User: How does a nanobody grip a site where greasy side chains and exposed backbone lie among charged groups that are costly to take out of water? The target is a bacterial RusA family crossover junction endodeoxyribonuclease.

Target sequence: MIWTDHSVIRGPMGGVLYPVCPVPAPRQVRSDKWKPRPMVQKYRAFRDHIRLLKPRVENGAEIIFYLPMPKSWSKKKKSEMDGQPHRQTPDLDNLAKSFLDSVFDSDAHFSALCLEKYWAKQGGIEVVNEQG

Starting nanobody: QVQLQESGGGLVQAGGSLRLSCAASGTDISKIGMGWYRQAPGKQREWVAGISKLGNTSYADFVKGRFTISRDNAKNTVFLQMNSLKPEDTAVYYCNRISPFSTDSDGPWGKGTQVTVSS

This is the structural model for those sequences.
Amino acid sequence: MIWTDHSVIRGPMGGVLYPVCPVPAPRQVRSDKWKPRPMVQKYRAFRDHIRLLKPRVENGAEIIFYLPMPKSWSKKKKSEMDGQPHRQTPDLDNLAKSFLDSVFDSDAHFSALCLEKYWAKQGGIEVVNEQG
Amino acid sequence: QVQLQESGGGLVQAGGSLRLSCAASGTDISKIGMGWYRQAPGKQREWVAGISKLGNTSYADFVKGRFTISRDNAKNTVFLQMNSLKPEDTAVYYCNRISPFSTDSDGPWGKGTQVTVSS
């Protein structure tokens, strides 16, 4: 399940899996336009990467965020937590805002979305569009 | 400690059906996504089907509507209904949590359940 080119890779929920670490949307302040803080720089790099990938996100999609487990965790802890719900910061709504703002450049209007986040060995974002 | 016990496999003729079960302990499957995987001799383990925490299901292209994943949260058990079985479905079947970047060497894995489809 490793990207080798721009081919579509199916994730474990049947969606398109993007091997990009989720980044939450930061609150930008006026000084960021002159010397952006590291978190703003990280967000902008993430946004540029998402725009290069051009993910397709339809109304009613399920978006699954895979968050990398801390390097400080033991091998046993990582084995236990891999695939478990991620219940810490970054907040799920901030991850969704960051991703959707990156995909659409402007406000996107959805009547329905499903959002989940899980611990994983690597960062990733899986988008499951409704099957017709 | 997470433990997974797959069962329900067996020998069946092509066109037949089997229902696999996966009893889990040490983890609450109602709070995570679960999936079925399979491994034929000499091949890498491959994803077959998944069910999200919210109940959304997904399937590999090679099942083409023949398999149905489900779960019973009260029994902490995941199922795979397999219909219209083909010889190429012969493999050991495993369940596990969703982990898109984990390798075959990463646990925990159960022993699996053998499915053999004769022509």

Model: It has to cover the nonpolar patches while giving buried polar groups new partners. All structures and binding outcomes here are computed, not measured. Numbering runs sequentially along each chain, with no antibody scheme. Each mutant is compared with the parent, the best design so far.

User: What happens with leucine in place of Ile32, in the binder's CDR1?

Model: Ile32 rests against the target's Gln84 and Pro85. The modelled interaction gets weaker, and the mutant has no reliable placement. Leucine is equally greasy but branches farther from the backbone, so shape may matter here.

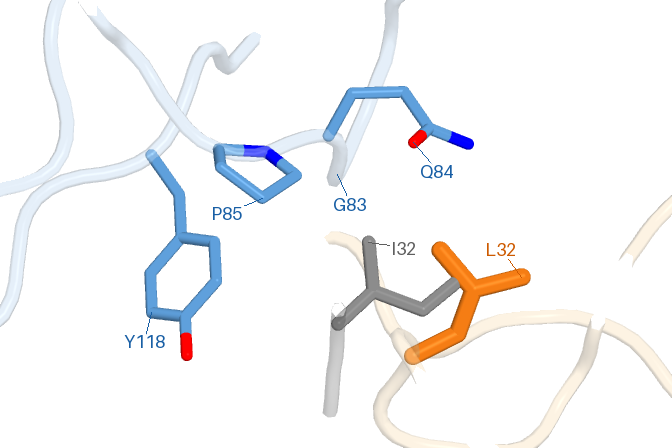
Leucine in place of Ile32 near target Gln84 and Pro85, with the old side chain gray, the new one orange and target residues blue. Throughout, dashed lines are the polar contacts of just the one model drawn; the text follows the consensus of the predictions, so the two can differ.

User: And tyrosine in place of Gly33, next along the loop?

Model: Gly33 only grazes the target's Tyr118. The modelled interface deteriorates sharply, leaving the binding orientation uncertain. A long, rigid ring is probably more than this space can accommodate.

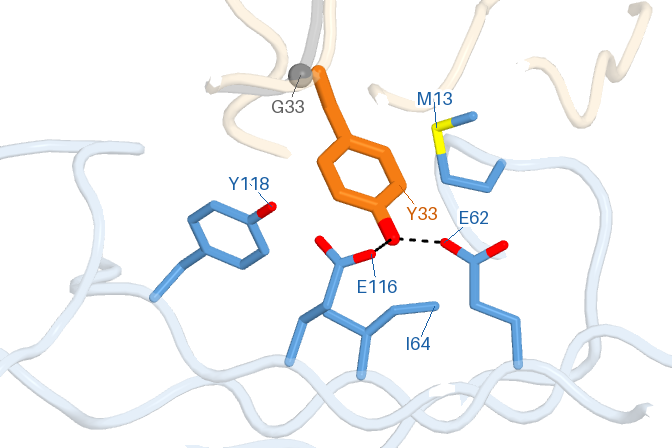
Tyrosine in place of Gly33, with target Met13, Glu116 and Tyr118.

User: What about glutamine in place of Gly107, in CDR3?

Model: The glycine makes marginal contact with target Ser79, and the modelled interaction stays about the same. Glutamine hydrogen-bonds to target Asp82, and the backbone of binder Lys53 bonds to target Tyr118. Such bonds may merely replace bonds to water. The parent stays.

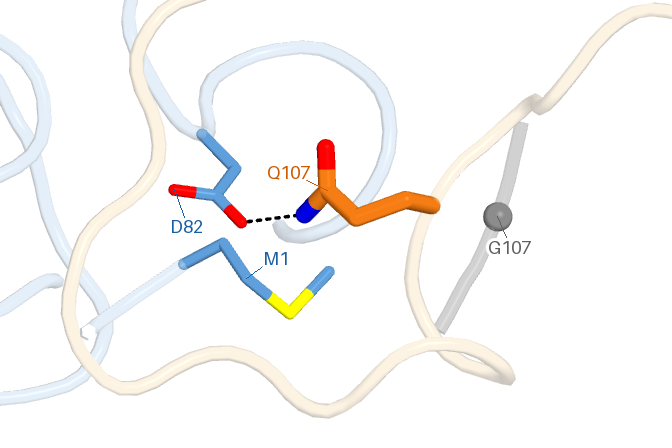
Glutamine in place of Gly107, with target Met1 and Asp82.

User: Suppose CDR1 has valine in place of Lys31.

Model: Lys31 holds its positive charge near the target's positive Arg87. The modelled interaction gets stronger, and this mutant becomes the parent. Valine settles against target Pro85, although binder Phe101 loses touch with target Pro19. The gain plausibly comes from exchanging repulsion for nonpolar contact.

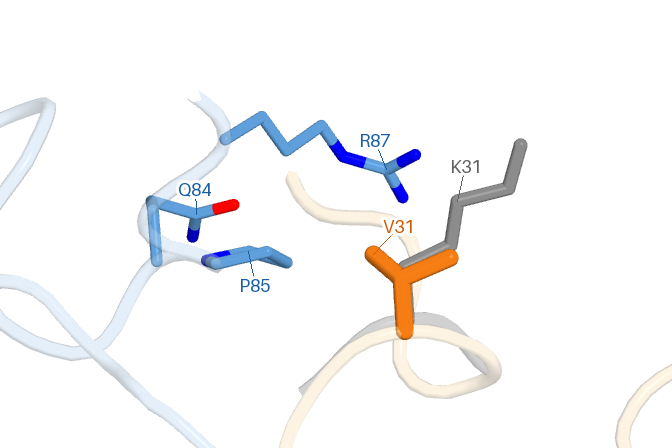
Valine in place of Lys31, with target Gln84, Pro85 and Arg87.

User: How does serine in place of Leu54 fare?

Model: This CDR2 leucine lies against target Cys114 and Glu116. The modelled interface is essentially unchanged, so leucine stays. Serine hydrogen-bonds to Glu116, which may offset the packing it gives up.

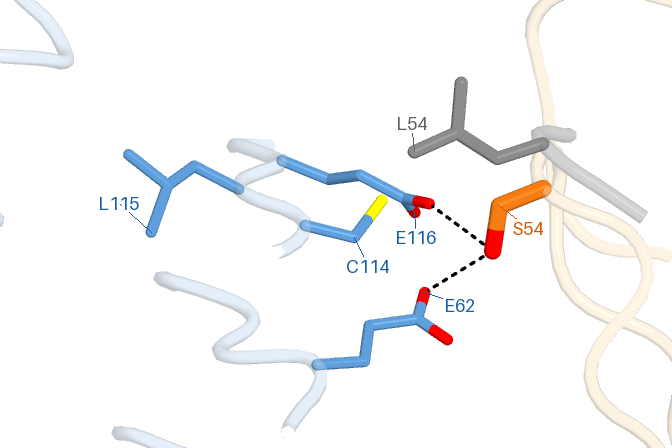
Serine in place of Leu54, with target Cys114 and Glu116.

User: And histidine in place of Ser52, in the same loop?

Model: In the parent, Ser52 hydrogen-bonds to target Glu62. The modelled interaction gets much weaker, and no dependable pose emerges. Histidine can hydrogen-bond too, but its ring probably cannot fit where the small hydroxyl does.

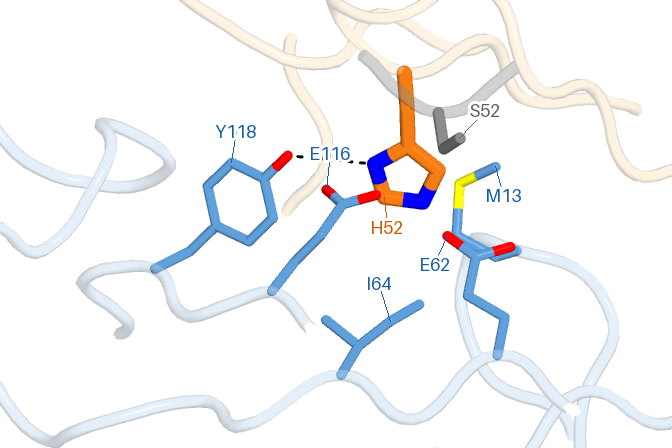
Histidine in place of Ser52, with target Met13, Glu62 and Glu116.

User: What does valine in place of Lys53 do?

Model: Lys53, also in CDR2, just brushes target Glu116 and Tyr118. The modelled interaction holds steady. Valine is similarly remote from both, while binder Leu54 loses its contact with Glu116. This side chain appears to contribute little, and the parent is kept.

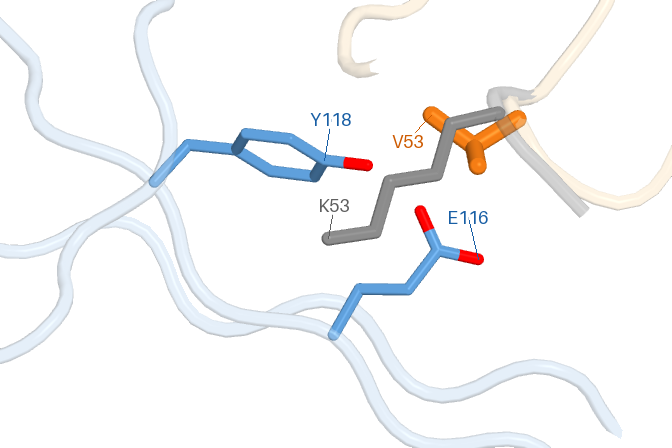
Valine in place of Lys53, with target Glu116 and Tyr118.

User: Take lysine in place of Ser102, in CDR3.

Model: Ser102 hydrogen-bonds to target Asp82. The modelled interface neither improves nor deteriorates, so the parent stands. Lysine forms a salt bridge with Asp82, but binder Arg97 loses its own, suggesting that one simply displaces the other. Binder Pro100 and Phe101 pick up target Ala120 and Pro19 respectively, while Phe101 leaves target Gly123 and Gly124.

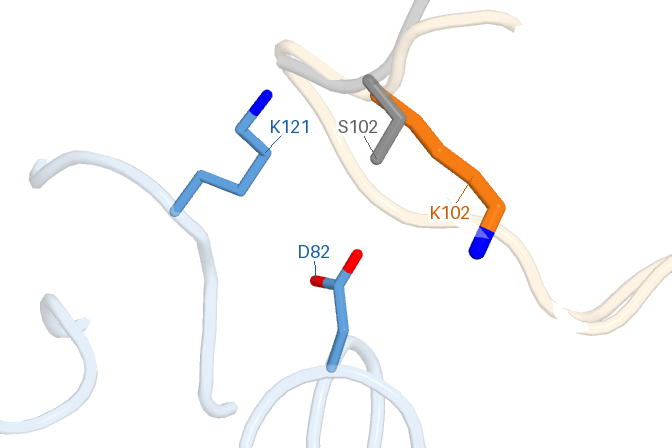
Lysine in place of Ser102, with target Asp82 and Lys121.

User: And glycine in place of Ser99?

Model: This CDR3 serine also hydrogen-bonds to target Asp82. The modelled interface deteriorates badly, with no trustworthy pose. Glycine removes the hydroxyl and makes the backbone more flexible, and either change could unsettle the loop.

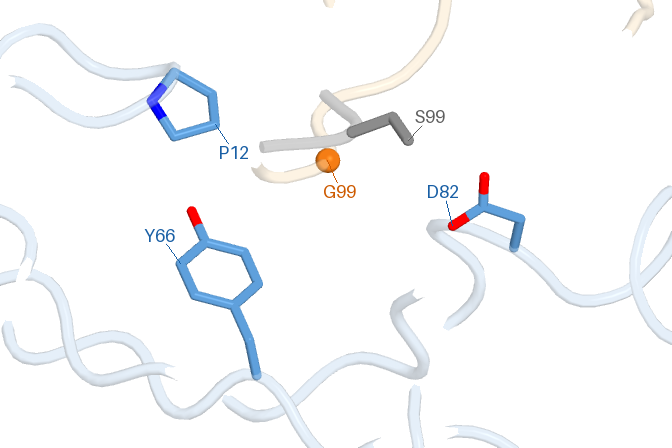
Glycine in place of Ser99, with target Pro12, Tyr66 and Asp82.

User: What about leucine in place of Ile98 together with tyrosine in place of Phe101?

Model: Both are in CDR3. Ile98 touches target Pro12 and Met13, while Phe101 lies along target Leu17 and Gln122 to Gly124. The modelled interface improves, making this the new parent.

Leu98 keeps the same partners. Tyr101 still meets Leu17 and Gln122 and hydrogen-bonds to the Gly123 backbone. Binder Pro100 gains target Ala120, and framework Trp47 stops packing against Pro12. Better fit or the new bond could be responsible, but this mutant cannot separate the substitutions.

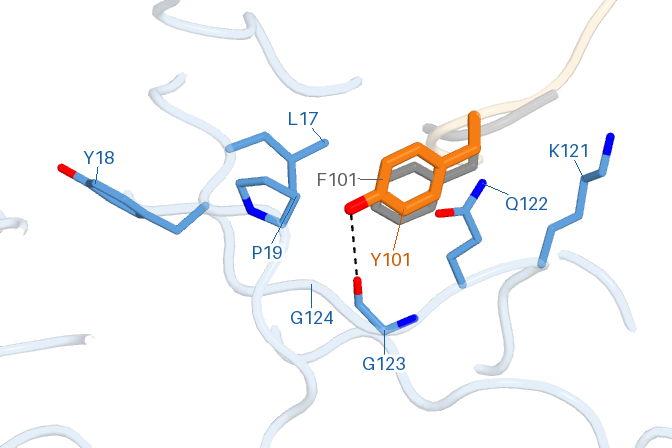
Tyrosine in place of Phe101, with target Leu17, Gln122, Gly123 and Gly124.

User: Now aspartate in place of Ser58, in CDR2?

Model: Ser58 nestles against target Met13 and hydrogen-bonds to its backbone. The modelled interaction gets far weaker. Aspartate forms a salt bridge with target Arg10 and touches target Gly14, but the pose shifts. Although binder Gly107 gains a bond to target Ser79, Trp47 loses its hold on target Pro12 and Gly14, and Leu54 leaves target Glu116. The salt bridge apparently cannot replace serine's close fit.

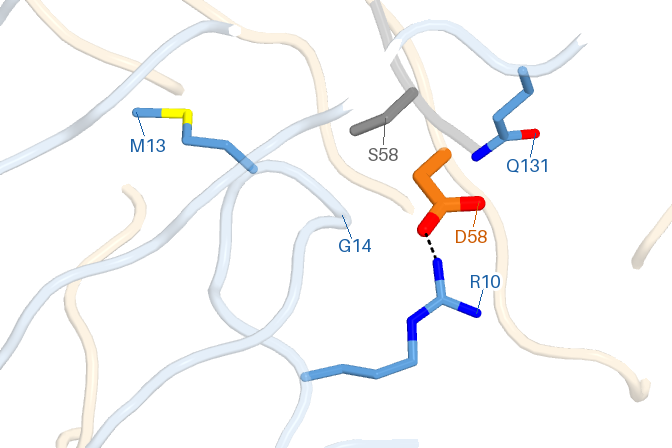
Aspartate in place of Ser58, with target Arg10, Met13 and Gly14.

User: And tyrosine in place of Ser58?

Model: It replaces the same contacts with target Met13, and the modelled interface deteriorates. Tyrosine touches target Met13 and Val128 and hydrogen-bonds to target Glu62, but the backbone bond is gone. Binder Thr27, Ile32 and Leu54 also lose target Gln84, Pro85 and Cys114 respectively, so accommodating the ring may strain distant contacts.

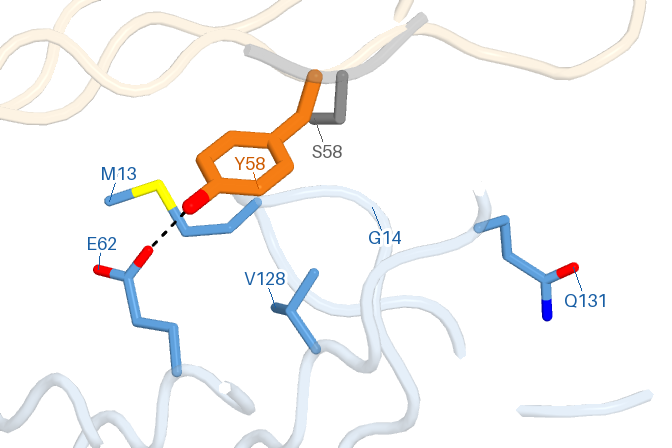
Tyrosine in place of Ser58, with target Met13, Glu62 and Val128.

User: What if isoleucine in place of Ser52 is combined with aspartate in place of Ser58?

Model: Both serines touch target Met13 in this parent, with Ser58 bonded to its backbone and Ser52 to target Glu62. The modelled interaction gets drastically weaker, and the pose is unresolved. Aspartate alone already carries a large predicted penalty, so isoleucine's share is unknown.

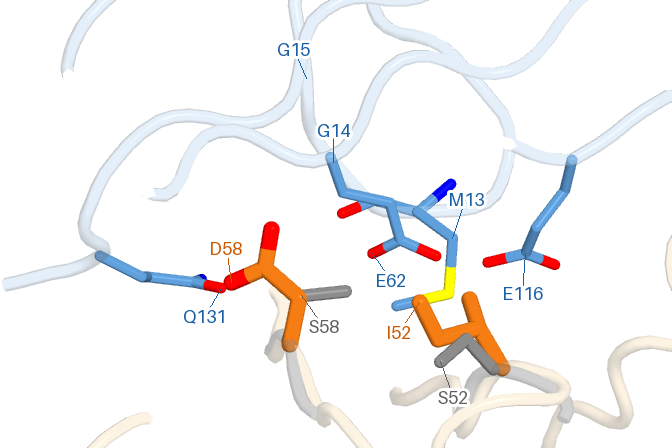
Isoleucine in place of Ser52 and aspartate in place of Ser58, laid onto the parent's pose, with target Met13, Gly14 and Glu62.

User: How about tyrosine in place of Ser52?

Model: Ser52 contributes its Met13 contact and Glu62 bond on the target. The modelled interface deteriorates severely. Tyrosine keeps Met13 but not the bond. Despite new contacts from binder Arg97 and Pro100, the binder's Trp47, Leu54 and Ser102 lose target Gly14, Glu116 and Asp82 respectively. As with histidine, the position seems to need something small that can bond to Glu62.

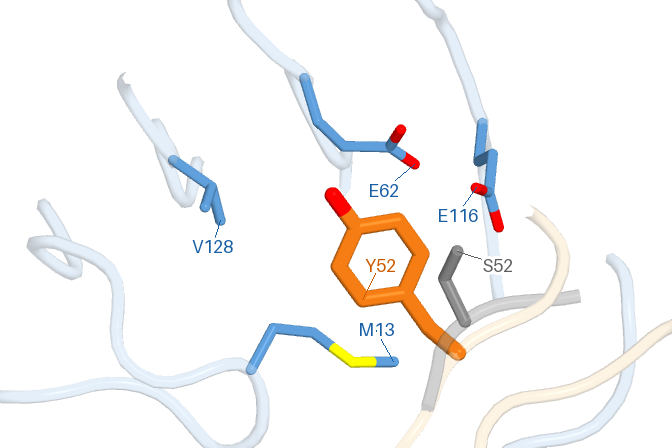
Tyrosine in place of Ser52, with target Met13, Glu62 and Glu116.

User: And phenylalanine in place of Ser58?

Model: Here the serine touches target Met13 and bonds to its backbone. With phenylalanine, the modelled interaction gets much weaker. The ring covers target Pro12, Met13 and Gly14, but the pose moves, and binder Trp47 and Leu54 lose the same contacts as with aspartate. All the replacements here are larger and forfeit the backbone bond, which is probably their shared problem.

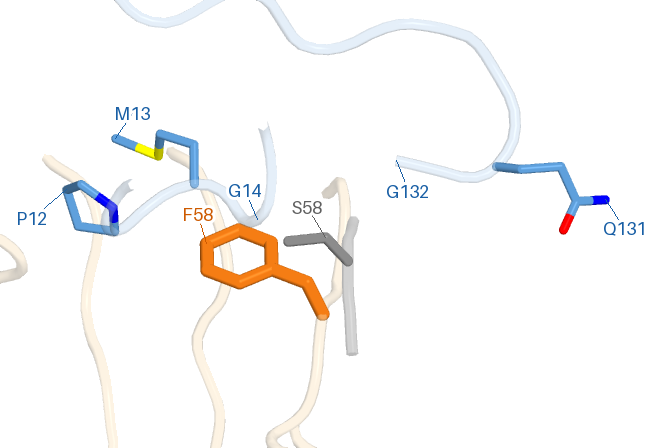
Phenylalanine in place of Ser58, with target Pro12, Met13 and Gly14.

User: What comes of glycine in place of Thr27 with histidine in place of Ile32?

Model: In CDR1, Thr27 hydrogen-bonds to target Gln84, and Ile32 leans on target Gln84 and Pro85. The modelled interface deteriorates greatly. Glycine makes no lasting contact. Histidine keeps Gln84 and bonds to the target's Gly83 backbone but misses Pro85, while binder Arg97 gains a bond to the target's Ser79 backbone. The loop may lose its seating, though neither substitution can be blamed alone.

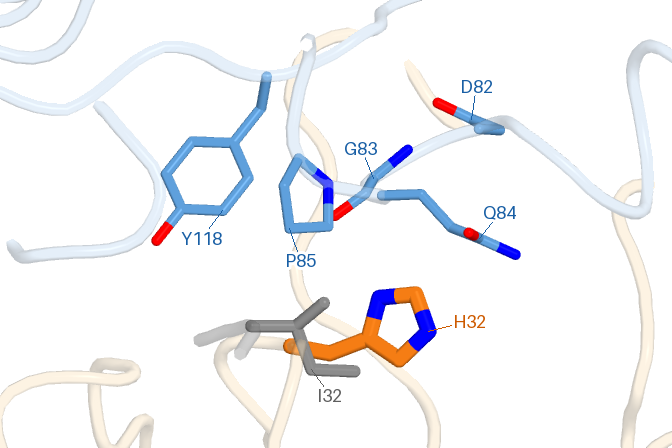
Histidine in place of Ile32, with target Gly83, Gln84 and Pro85.

User: What about leucine in place of Gly33?

Model: Glycine offers only a glancing contact with target Tyr118. The modelled interaction gets stronger, and this mutant takes over as parent. Leucine reaches target Met13, Tyr66 and Tyr118, probably filling a nonpolar hollow that suits its size and flexibility better than tyrosine's.

Nearby, binder Ser52 exchanges its Met13 contact for a bond to target Glu116, and binder Asn56 touches target Glu62 without bonding to it any longer. Ile32 gives up target Pro85.

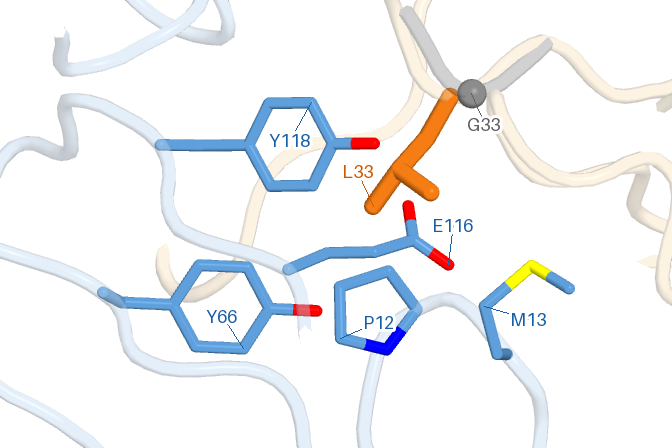
Leucine in place of Gly33, with target Met13, Tyr66 and Tyr118.

User: And phenylalanine in place of Tyr101?

Model: Tyr101 lies against target Leu17, Gln122 and Gly123, bonding to the Gly123 backbone. The modelled interaction is much the same, so tyrosine stays. Phenylalanine loses that bond but touches target Leu17, Pro19 and Gln122. The hydroxyl therefore seems dispensable. That hints at Leu98 as the source of the earlier paired gain, although the parent has changed since then.

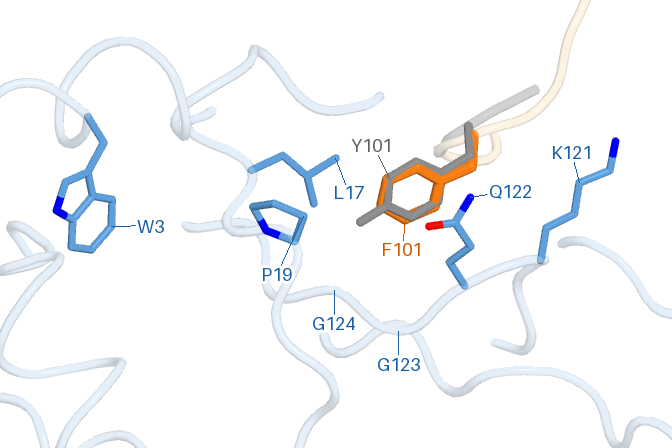
Phenylalanine in place of Tyr101, with target Leu17, Pro19, Gln122 and Gly123.

User: Which design comes out best overall?

Model: The one with valine in place of Lys31, leucine in place of Gly33, leucine in place of Ile98 and tyrosine in place of Phe101. Its modelled interaction is far stronger than the starting nanobody's, and its interface is confidently predicted.

Final nanobody: QVQLQESGGGLVQAGGSLRLSCAASGTDISVILMGWYRQAPGKQREWVAGISKLGNTSYADFVKGRFTISRDNAKNTVFLQMNSLKPEDTAVYYCNRLSPYSTDSDGPWGKGTQVTVSS

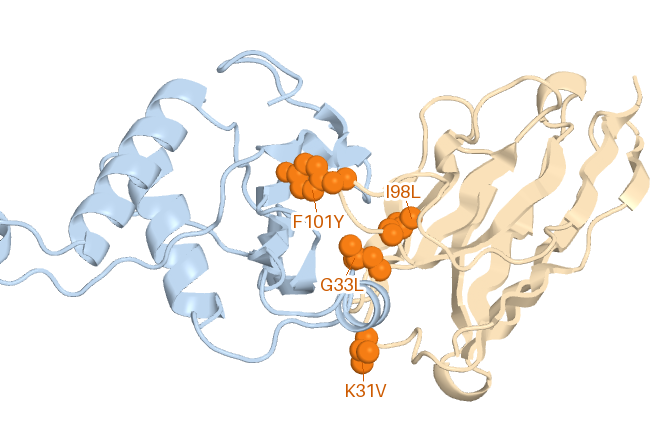
The whole final complex, with the target pale blue, the binder pale orange and side chains that differ from the start as orange spheres.

User: So what does this target want from a binder?

Model: The predictions favor well-fitted nonpolar side chains around small polar anchors. In CDR1, that means valine at 31 against target Pro85, isoleucine at 32 against target Gln84, and leucine at 33 among target Met13, Tyr66 and Tyr118.

In CDR2, they favor serine at 52 for target Glu62 and Glu116, and serine at 58 for the target's Met13 backbone, with framework Trp47 alongside. In CDR3, Ser99 and Arg97 hold target Asp82, Leu98 and Pro100 cover target Pro12, and Asp106 pairs with target Lys121, although Arg97, Pro100, Asp106 and Trp47 are never varied. Either aromatic ring tried at 101 serves against target Leu17 and Gln122. Binder positions 53, 54, 102 and 107 tolerate the substitutions tried.

The predictions argue against positive charge near target Arg87, leucine at 32, tyrosine at 33, larger side chains at 52 or 58, and glycine at 99. A new hydrogen bond or salt bridge brings no predicted gain when it displaces an existing one or pulls the binder out of position.